The target is 50S ribosomal protein L38e from the TACK group.

Target sequence: MKFLRKGLCGSCRFPDRDQKSNKFRFVLTVRKGWNAVPREIFDPDEFVAISERAHYCVIKRLRDVVKLKLRTSRVLYTLKVEPAKAEEIIKRLRCEVREV

Starting binder, a nanobody numbered sequentially along its chain: EVQLVESGGGLVQAGDSLRLSCTASGRLASIAAMAWFRQAPGKEREFVSVIRWSDGRTDYADSVRGRFSISADSAKNTVYLQMNSLKPEDTAVYYCAVADYISEDYWRDEEEYDHWGQGTQVTVSS

A model of the two together, with the target as the first chain:
Amino acid sequence: MKFLRKGLCGSCRFPDRDQKSNKFRFVLTVRKGWNAVPREIFDPDEFVAISERAHYCVIKRLRDVVKLKLRTSRVLYTLKVEPAKAEEIIKRLRCEVREV
Amino acid sequence: EVQLVESGGGLVQAGDSLRLSCTASGRLASIAAMAWFRQAPGKEREFVSVIRWSDGRTDYADSVRGRFSISADSAKNTVYLQMNSLKPEDTAVYYCAVADYISEDYWRDEEEYDHWGQGTQVTVSS
């Protein structure tokens, strides 16, 4: 199974299986380019749902955007949002929060 | 923007040594760790070594342990990779990477790294 091998599969693609097509994405879709790549999430509600199984969320505050990173055991998920929306999302997270 | 400038690559013979360096500059919020990864032709990019900025703790891929040594000059935001006893299988493009947050549990995972250099070619001929 290429995704379980260190070193391999490449190909990735789209949001986690949580929202609309959760079930058909459950198999490890992607590839990431190599061992693993971050998976960008665009739907805040999906991001919050994933936070239930995350070990922590890292908050990186940039000039005009906030980048949130959810570390699960297998995948790092990311979300970029405006600062005001970030504060709303952070209050809804269900994991430990760490700031950079 | 953060920029990583790598140097030191080249063509060498098996058994030789090379030293790579990488300097991070630009809008650095902080450096939590710097790491080296490499990608051989037709293969996936793989972890080589990491150094944590806060305490100098290091880790190495098994394939290079004992031959490669990572070190840092924190005053210059520079990391070095001393590569001794080079083998043809060390032939790859070597990439420097920076993370502004790091956990030891995941520091071998390339997805943890926020900024990447363009890579420097190392070729080891037999």

All structures and binding outcomes here are computed predictions, and none comes from an experiment.

Q: Which label fits the binder swaps Asp100→Gly and Glu111→Asp together: beneficial, detrimental or neutral?

A: Detrimental, by prediction, so the starting design stays. Both positions lie in the binder's CDR3 loop. Asp100 forms salt bridges with target Lys60 and Lys69, while Glu111 pairs with target Arg71 and rests against Val37, Pro38 and Leu76. The new design cannot be placed reliably on the target. Glycine removes a charge and aspartate shortens a side chain, and either could be responsible.

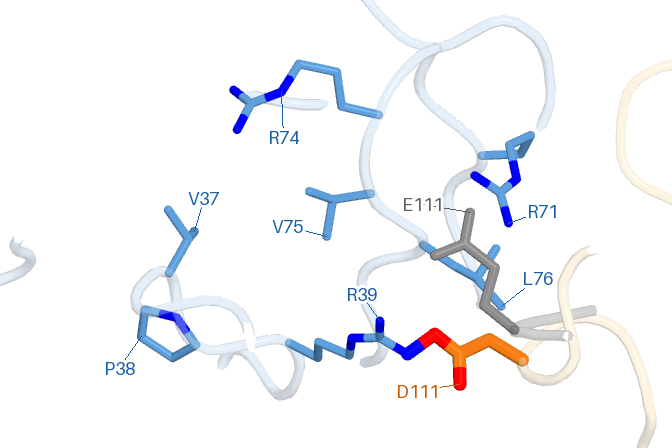
Glu111→Asp near target Val37, Pro38, Arg71 and Leu76, with the old side chain gray, the new one orange and target residues blue. Each close-up shows one of several predicted models, with close polar atoms joined by dashes; the text goes by what most predictions agree on, which may be fewer bonds.

Q: If I introduce Asp114→Lys in CDR3, does binding go down?

A: Yes, predicted binding drops sharply, and the swap is discarded. Asp114 forms a salt bridge with target Lys69. No dependable pose emerges with lysine, which probably turns that attraction into repulsion between positive charges.

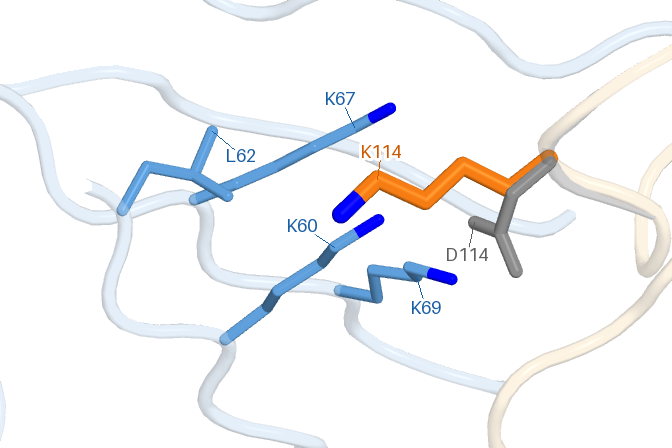
Asp114→Lys, laid onto the earlier pose, near target Lys60, Lys67 and Lys69.

Q: Relative to the best design so far, would Asp109→Lys in CDR3 be expected to raise or lower binding?

A: Raise it, most likely, and this becomes the best design so far. Asp109 forms a salt bridge with target Arg71, whereas lysine only grazes Arg71 and Ser73. The binder shifts, and its Asp100 loses the bridge to target Lys69. These contacts do not explain the gain, but they suggest that the acid at 109 is dispensable.

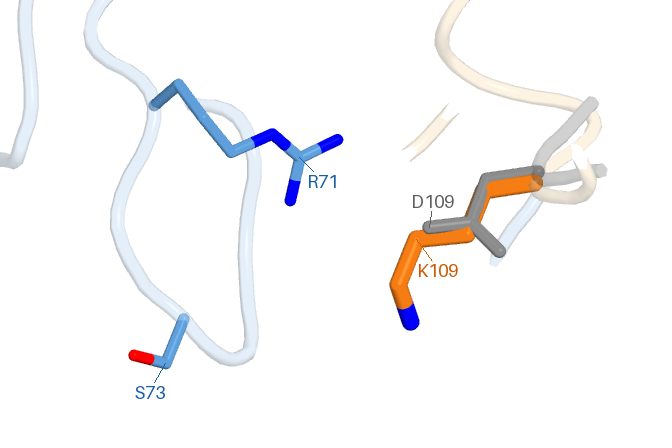
Asp109→Lys beside target Arg71 and Ser73.

Q: Should Tyr101→Met and Lys109→Gln go into the affinity-maturation round?

A: No; they seem to undermine predicted binding severely. Tyr101, in CDR3, lies against target Tyr56, Val58, Arg98 and Val100 and hydrogen-bonds to Arg98, while Lys109 makes only glancing contact. The new design's placement is uncertain. A flexible methionine may fill the space of a flat ring poorly, although the glutamine could also contribute.

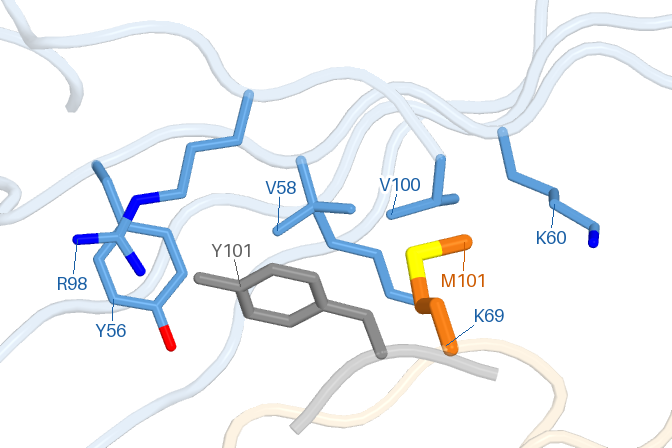
Tyr101→Met among target Tyr56, Val58, Arg98 and Val100.

Q: Is the combination of Asp100→Asn, Tyr101→Gly and Tyr106→Lys beneficial, detrimental or neutral?

A: Strongly detrimental in the prediction, and it is dropped. Asp100 pairs with target Lys60, and Tyr101 covers the patch around target Val58. Tyr106, also in CDR3, hydrogen-bonds to target His55 and leans on Tyr56 and Arg71. The swaps remove an acid and both rings while adding positive charge near an arginine. Any of these might account for the lack of a credible pose.

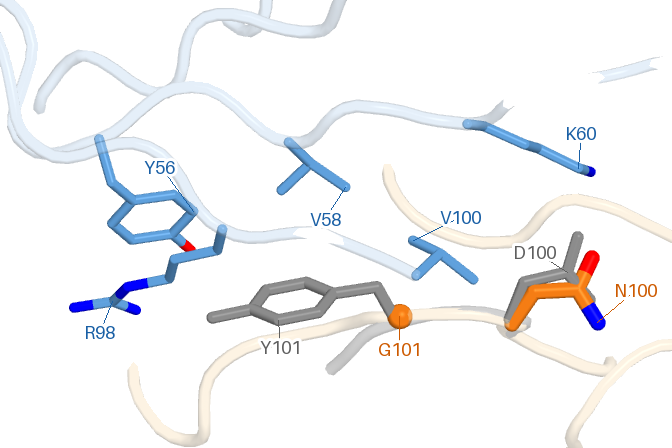
Tyr101→Gly and Asp100→Asn, laid onto the earlier pose, near target Tyr56, Val58, Lys60 and Arg98.

Q: If I introduce Ser103→Thr and Glu111→Asp in CDR3, does binding go down?

A: No, it is predicted to go up, and both swaps are carried forward. Ser103 brushes target Tyr56, and threonine brushes Arg98 as well. At 111, aspartate gives up contact with target Ala36, keeps Pro38, Leu76 and the Arg71 salt bridge, and adds a hydrogen bond to the Leu76 backbone. Binder Asp100 also regains its bridge to target Lys69.

The shorter acid may fit this site more snugly, though its effect is not isolated. Its success here suggests that Asp100→Gly is the likelier problem in the first design.

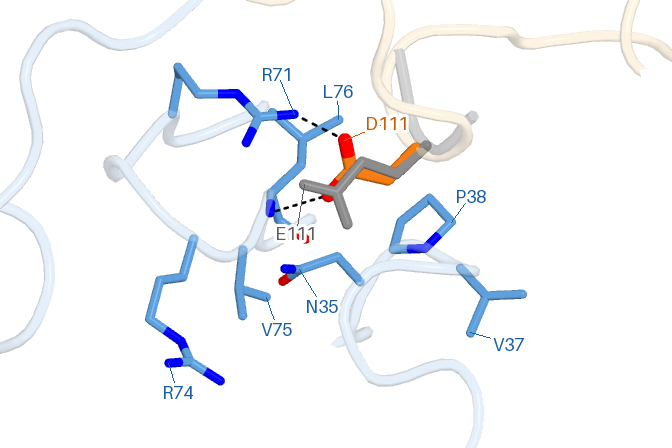
Glu111→Asp beside target Pro38, Arg71 and Leu76.

Q: Would Tyr106→His, Asp111→His and Glu112→Tyr be expected to raise or lower binding?

A: Lower it greatly, most likely, so none is kept. Asp111 and its CDR3 neighbour Glu112 both form salt bridges with target Arg71, and Tyr106 lies against the same arginine. The design finds no convincing pose, plausibly because Arg71 loses its acidic partners, though the smaller ring at 106 may also matter.

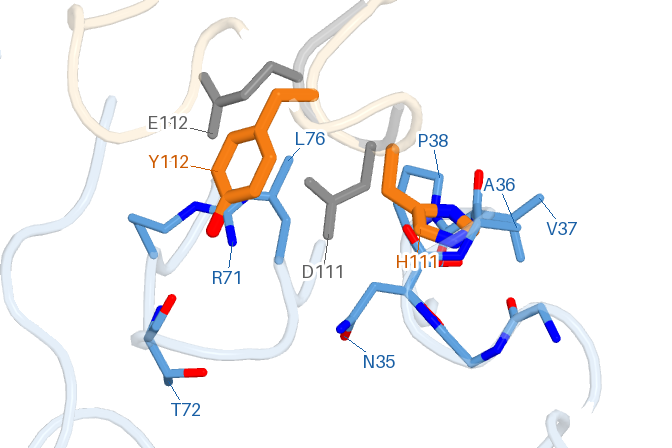
Asp111→His and Glu112→Tyr, laid onto the earlier pose, near target Pro38, Arg71 and Leu76.

Q: Should Tyr101→Phe, Thr103→Ile and Lys109→Arg go into affinity maturation?

A: No; modelled binding is much weaker. Phenylalanine still sits against target Tyr56, Val58 and Val100 and touches Arg98, but tyrosine's hydrogen bond to Arg98 is gone. Ile103 presses on target Tyr56, which threonine only skims. Arg109 replaces lysine's light contact with hydrogen bonds to the backbone of target Ser73 and Arg74, yet brings its positive charge close to Arg71. The missing hydroxyl or the charge repulsion may outweigh the added contacts.

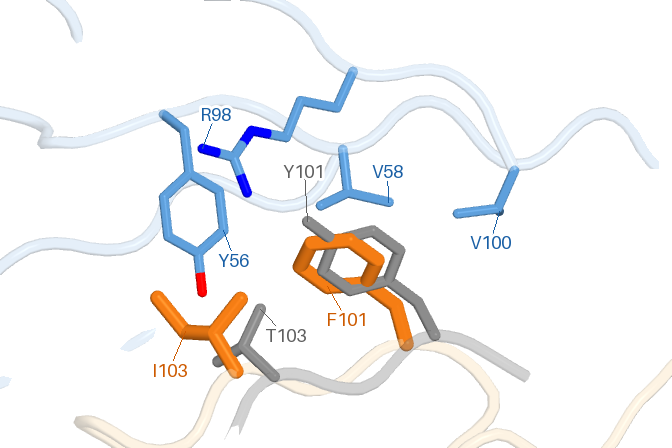
Tyr101→Phe and Thr103→Ile with target Tyr56, Val58, Arg98 and Val100.

Q: Which label fits Glu112→Leu: beneficial, detrimental or neutral?

A: Detrimental, by a wide predicted margin, so glutamate stays. Glu112 lies against target Arg71 and forms a salt bridge with it. Leucine offers similar bulk without the charge and yields no reliable pose. Because this swap comes alone, it suggests that the acid at 112 matters even with Asp111 still present.

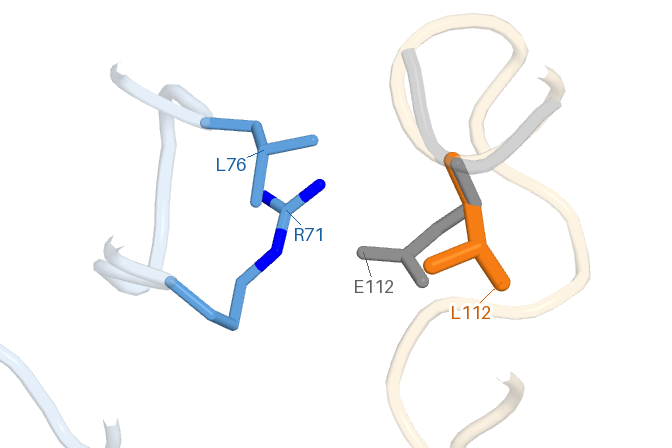
Glu112→Leu, laid onto the earlier pose, near target Arg71 and Leu76.

Q: If I introduce Asp100→Gln, Tyr106→Trp and Lys109→Asn, does binding go down?

A: Yes, computed binding falls steeply, and the design is set aside. Neutral glutamine cannot reproduce Asp100's salt bridges to target Lys60 and Lys69. Tryptophan may be too bulky where Tyr106 hydrogen-bonds to target His55 and nestles against Tyr56, Arg71 and Ser73. Lys109 has little contact to lose, but without a trustworthy pose the causes remain entangled.

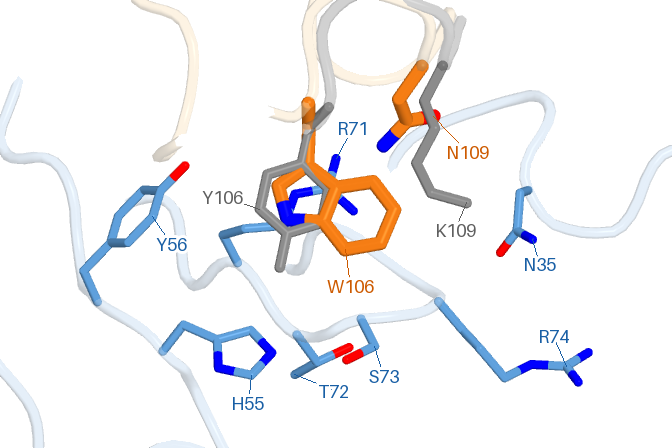
Tyr106→Trp and Lys109→Asn, laid onto the earlier pose, near target His55, Tyr56, Arg71 and Ser73.

Q: Relative to the best design so far, would Asp100→Gly and Glu110→Pro raise or lower binding?

A: They are expected to lower it substantially, and neither is kept. Gly100 makes no lasting contact, so the bridges to target Lys60 and Lys69 disappear. Proline touches target Ala36 as Glu110 does, and framework Glu44 gains contact with target Lys32. The lost acid is the more visible explanation, although proline could also strain CDR3.

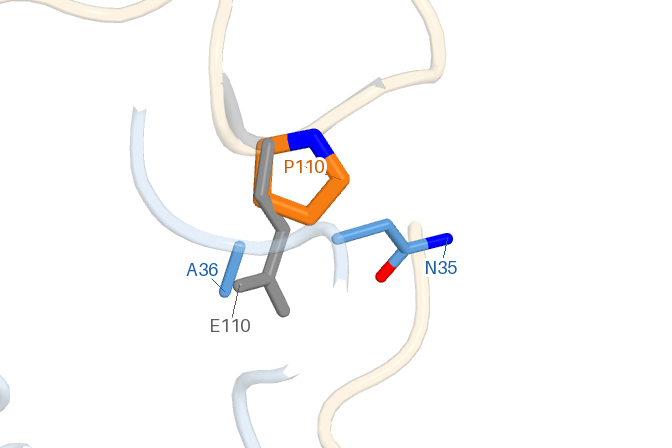
Glu110→Pro near target Asn35 and Ala36, with the old binder laid onto the new pose.

Q: Does Asp114→Trp belong in the affinity-maturation round?

A: No; it is predicted to weaken binding badly. A large neutral ring replaces the acid that pairs with target Lys69, leaving the binder's position unresolved. Lysine and tryptophan each fare poorly here on their own, which points to the loss of that salt bridge as a shared cause.

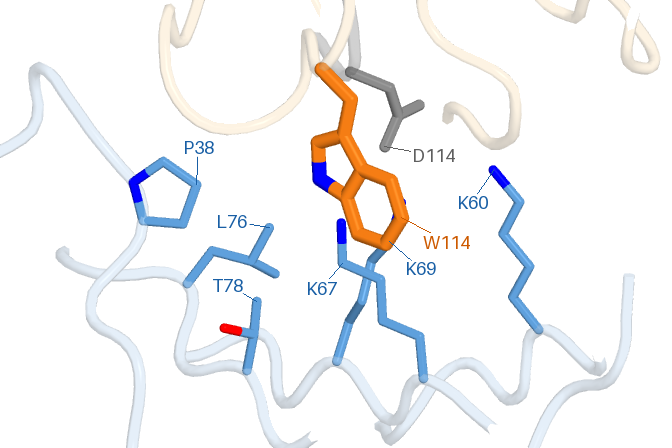
Asp114→Trp, laid onto the earlier pose, near target Lys67, Lys69 and Leu76.

Q: Is Tyr101→Asn beneficial, detrimental or neutral?

A: Highly detrimental, as modelled, so tyrosine stays. Asparagine keeps contact with target Val58 and Val100 and hydrogen-bonds to Lys69, but loses Tyr56 and the bond to Arg98. The pose changes: binder Asp100 trades target Lys60 for Lys67, while binder Ser30 and Thr103 gain hydrogen bonds to target Lys60 and Tyr56, respectively. These polar contacts apparently cannot replace what tyrosine supplies.

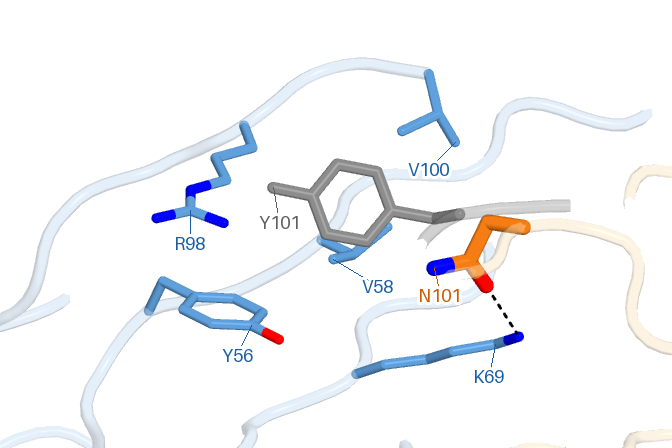
Tyr101→Asn among target Tyr56, Val58, Lys69 and Arg98.

Q: If I introduce Tyr101→Trp, does binding go down?

A: Yes, the predicted drop is large, and the swap is discarded. Tryptophan lies against target Tyr56, Val58, Arg98 and Val100, but the binder moves and the hydrogen bond to Arg98 is lost. An aromatic ring alone thus seems insufficient. The phenylalanine and asparagine designs lack this bond too, suggesting that the site favors tyrosine's combination of ring and hydroxyl.

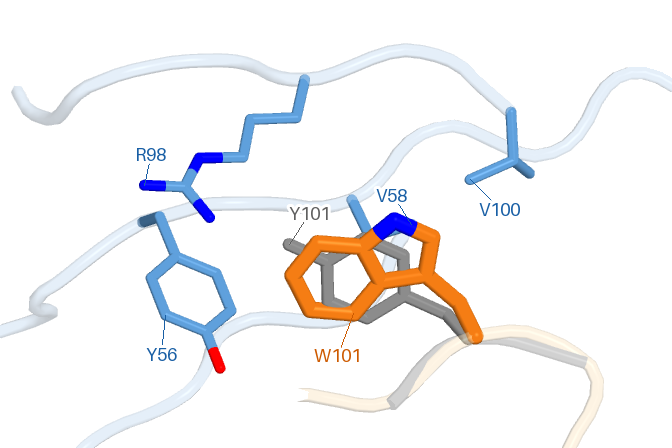
Tyr101→Trp near target Tyr56, Val58, Arg98 and Val100, with the old binder laid onto the new pose.

Q: Would Thr103→Ile, Tyr106→Phe and Asp111→Asn be expected to raise or lower binding?

A: Lower it a great deal, most likely, so all are dropped. Thr103 hardly meets the target, but Tyr106 hydrogen-bonds to target His55 and Asp111 pairs with target Arg71. The swaps roughly preserve shape while removing hydroxyls and a charge, and no clear pose results. Polar chemistry probably matters here, though no single swap can be blamed.

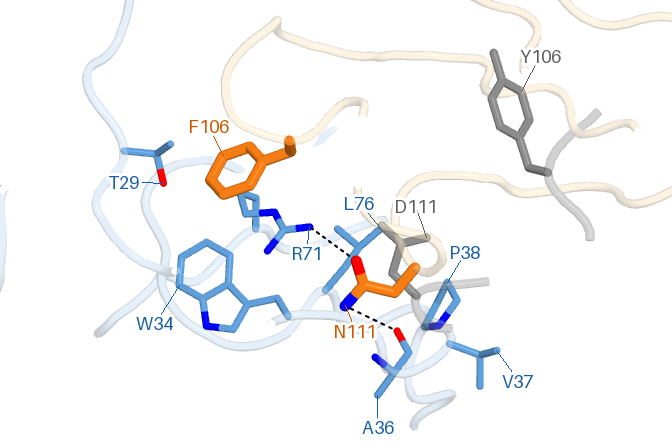
Asp111→Asn and Tyr106→Phe with target Ala36, Pro38, Arg71 and Leu76.

Q: Should Trp53→Arg, Asp100→Glu and Glu110→Ser go into affinity maturation?

A: Yes; they seem to boost predicted binding, giving a new best design so far. Position 53, in CDR2, has no consistent target contact before or after. Glu100 keeps the salt bridge to target Lys60 but loses the one to Lys69. Ser110 hydrogen-bonds to the backbone of target Ala36, a residue that Glu110 simply rests against. The binder shifts, and its framework Glu1 gains a bridge to target Lys60.

A small hydroxyl side chain may suit the exposed backbone while glutamate preserves the charge at 100, but the gain belongs to the swaps as a group.

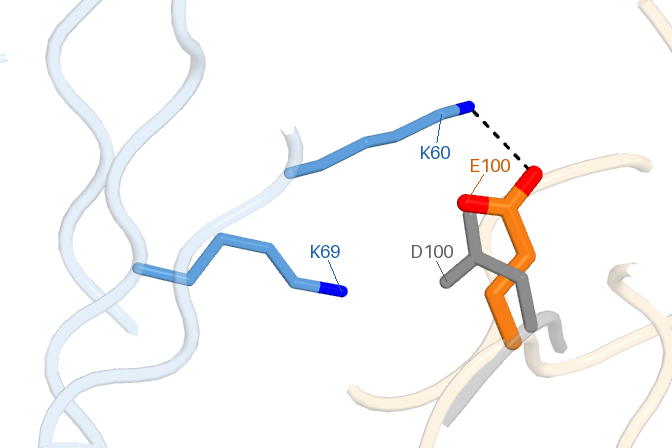
Asp100→Glu beside target Lys60 and Lys69.

Q: Which label fits Ser110→Thr with Asp111→Tyr: beneficial, detrimental or neutral?

A: Detrimental, with a large predicted loss, and neither is kept. Ser110 and Asp111 both hydrogen-bond to the backbone of target Ala36. Asp111 also fits against target Val37 and Pro38, bonds to the Leu76 backbone and pairs with Arg71. The new design has no assured placement. Tyrosine loses the charge and probably crowds this site, and threonine's extra methyl may add to the crowding.

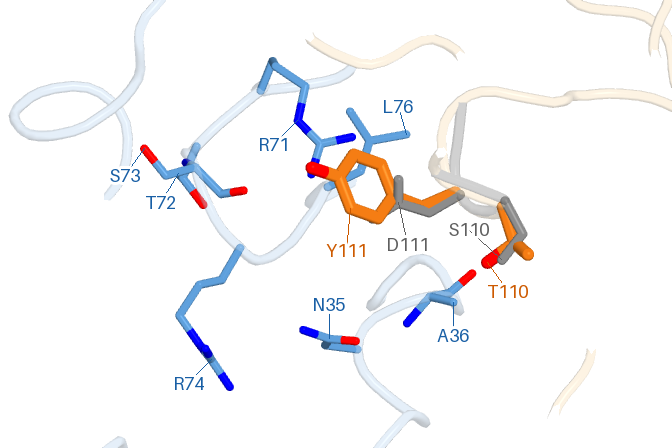
Asp111→Tyr and Ser110→Thr, laid onto the earlier pose, near target Ala36, Arg71 and Leu76.

Q: If I introduce Glu100→Asp, Tyr101→His and Tyr106→Ile, does binding go down?

A: Yes, it is expected to fall sharply, and the best design so far stands. Glu100 pairs with target Lys60, as aspartate does in earlier designs, so suspicion falls more on the tyrosine swaps. Both rings lie against target Tyr56, with Tyr101 bonding to target Arg98 and Tyr106 to target His55. Histidine is shorter and isoleucine has no polar side-chain group, though the pose is too uncertain to show their contacts.

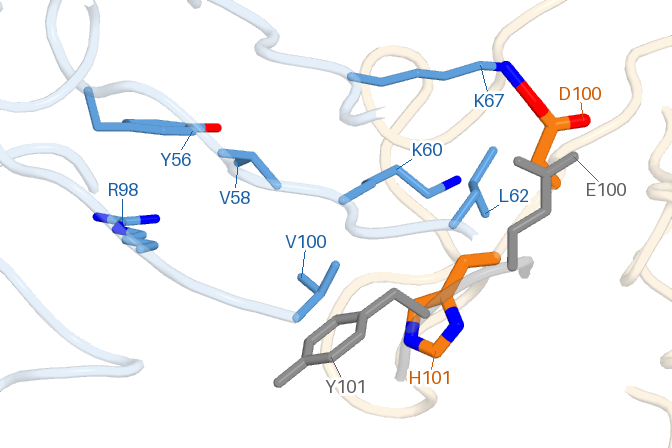
Tyr101→His and Glu100→Asp with target Tyr56, Val58, Lys60 and Arg98.

Q: Relative to the best design so far, would Glu100→Arg, Ser110→Arg and Asp111→Glu raise or lower binding?

A: They are predicted to lower it greatly, and none is kept. Arg100 reverses the charge facing target Lys60, Arg110 replaces the small residue bonded to target Ala36, and Glu111 lengthens the acid fitted against target Arg71 and Leu76. No reliable pose is found. Glutamate at 111 is tolerated in earlier designs, so adding arginines against a positive surface seems the likelier cause.

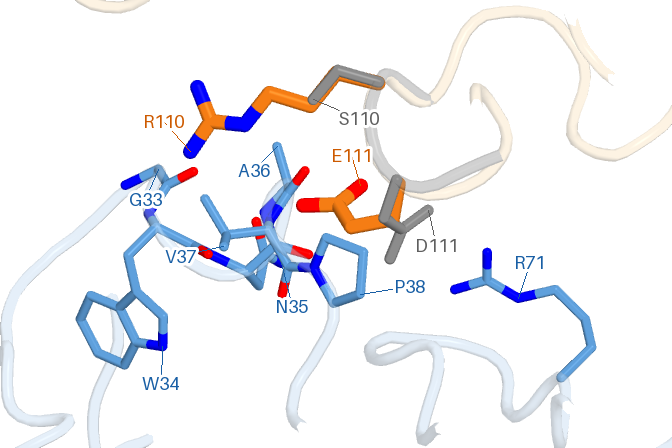
Asp111→Glu and Ser110→Arg, laid onto the earlier pose, near target Ala36, Pro38 and Arg71.

The best design overall carries Trp53→Arg, Asp100→Glu, Ser103→Thr, Asp109→Lys, Glu110→Ser and Glu111→Asp. It is predicted to bind far better than the starting design, with moderate confidence in the modelled interface.

Final sequence: EVQLVESGGGLVQAGDSLRLSCTASGRLASIAAMAWFRQAPGKEREFVSVIRRSDGRTDYADSVRGRFSISADSAKNTVYLQMNSLKPEDTAVYYCAVAEYITEDYWRKSDEYDHWGQGTQVTVSS

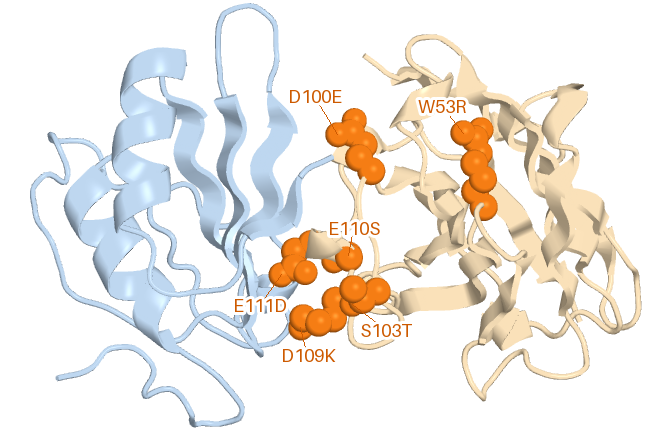
The whole final complex, with the target pale blue, the binder pale orange and side chains that differ from the start as orange spheres.

Against this target, the predictions favor a CDR3 that meets lysines and arginines with well-placed acids. That means aspartate or glutamate at 100 for target Lys60, Asp111 and Glu112 for target Arg71, and Asp114 for target Lys69. The evidence is cleanest at 112 and 114, where swaps are made alone. Position 109 is the exception, favoring lysine over aspartate for reasons the contacts leave unclear.

The predictions also favor tyrosines that combine packing with hydrogen bonding. Tyr101 covers target Tyr56, Val58 and Val100 and bonds to Arg98. Tyr106 lies against target Tyr56 and Arg71 and bonds to His55, although it is only ever swapped alongside other residues. Small hydroxyl side chains at 103, beside target Tyr56, and at 110, beside target Ala36, accompany predicted gains without being shown to cause them.

The changes to avoid, on these predictions, are neutralizing or reversing the acids at 100, 111, 112 and 114, putting bulky side chains at 111, and replacing either tyrosine, even with another aromatic residue.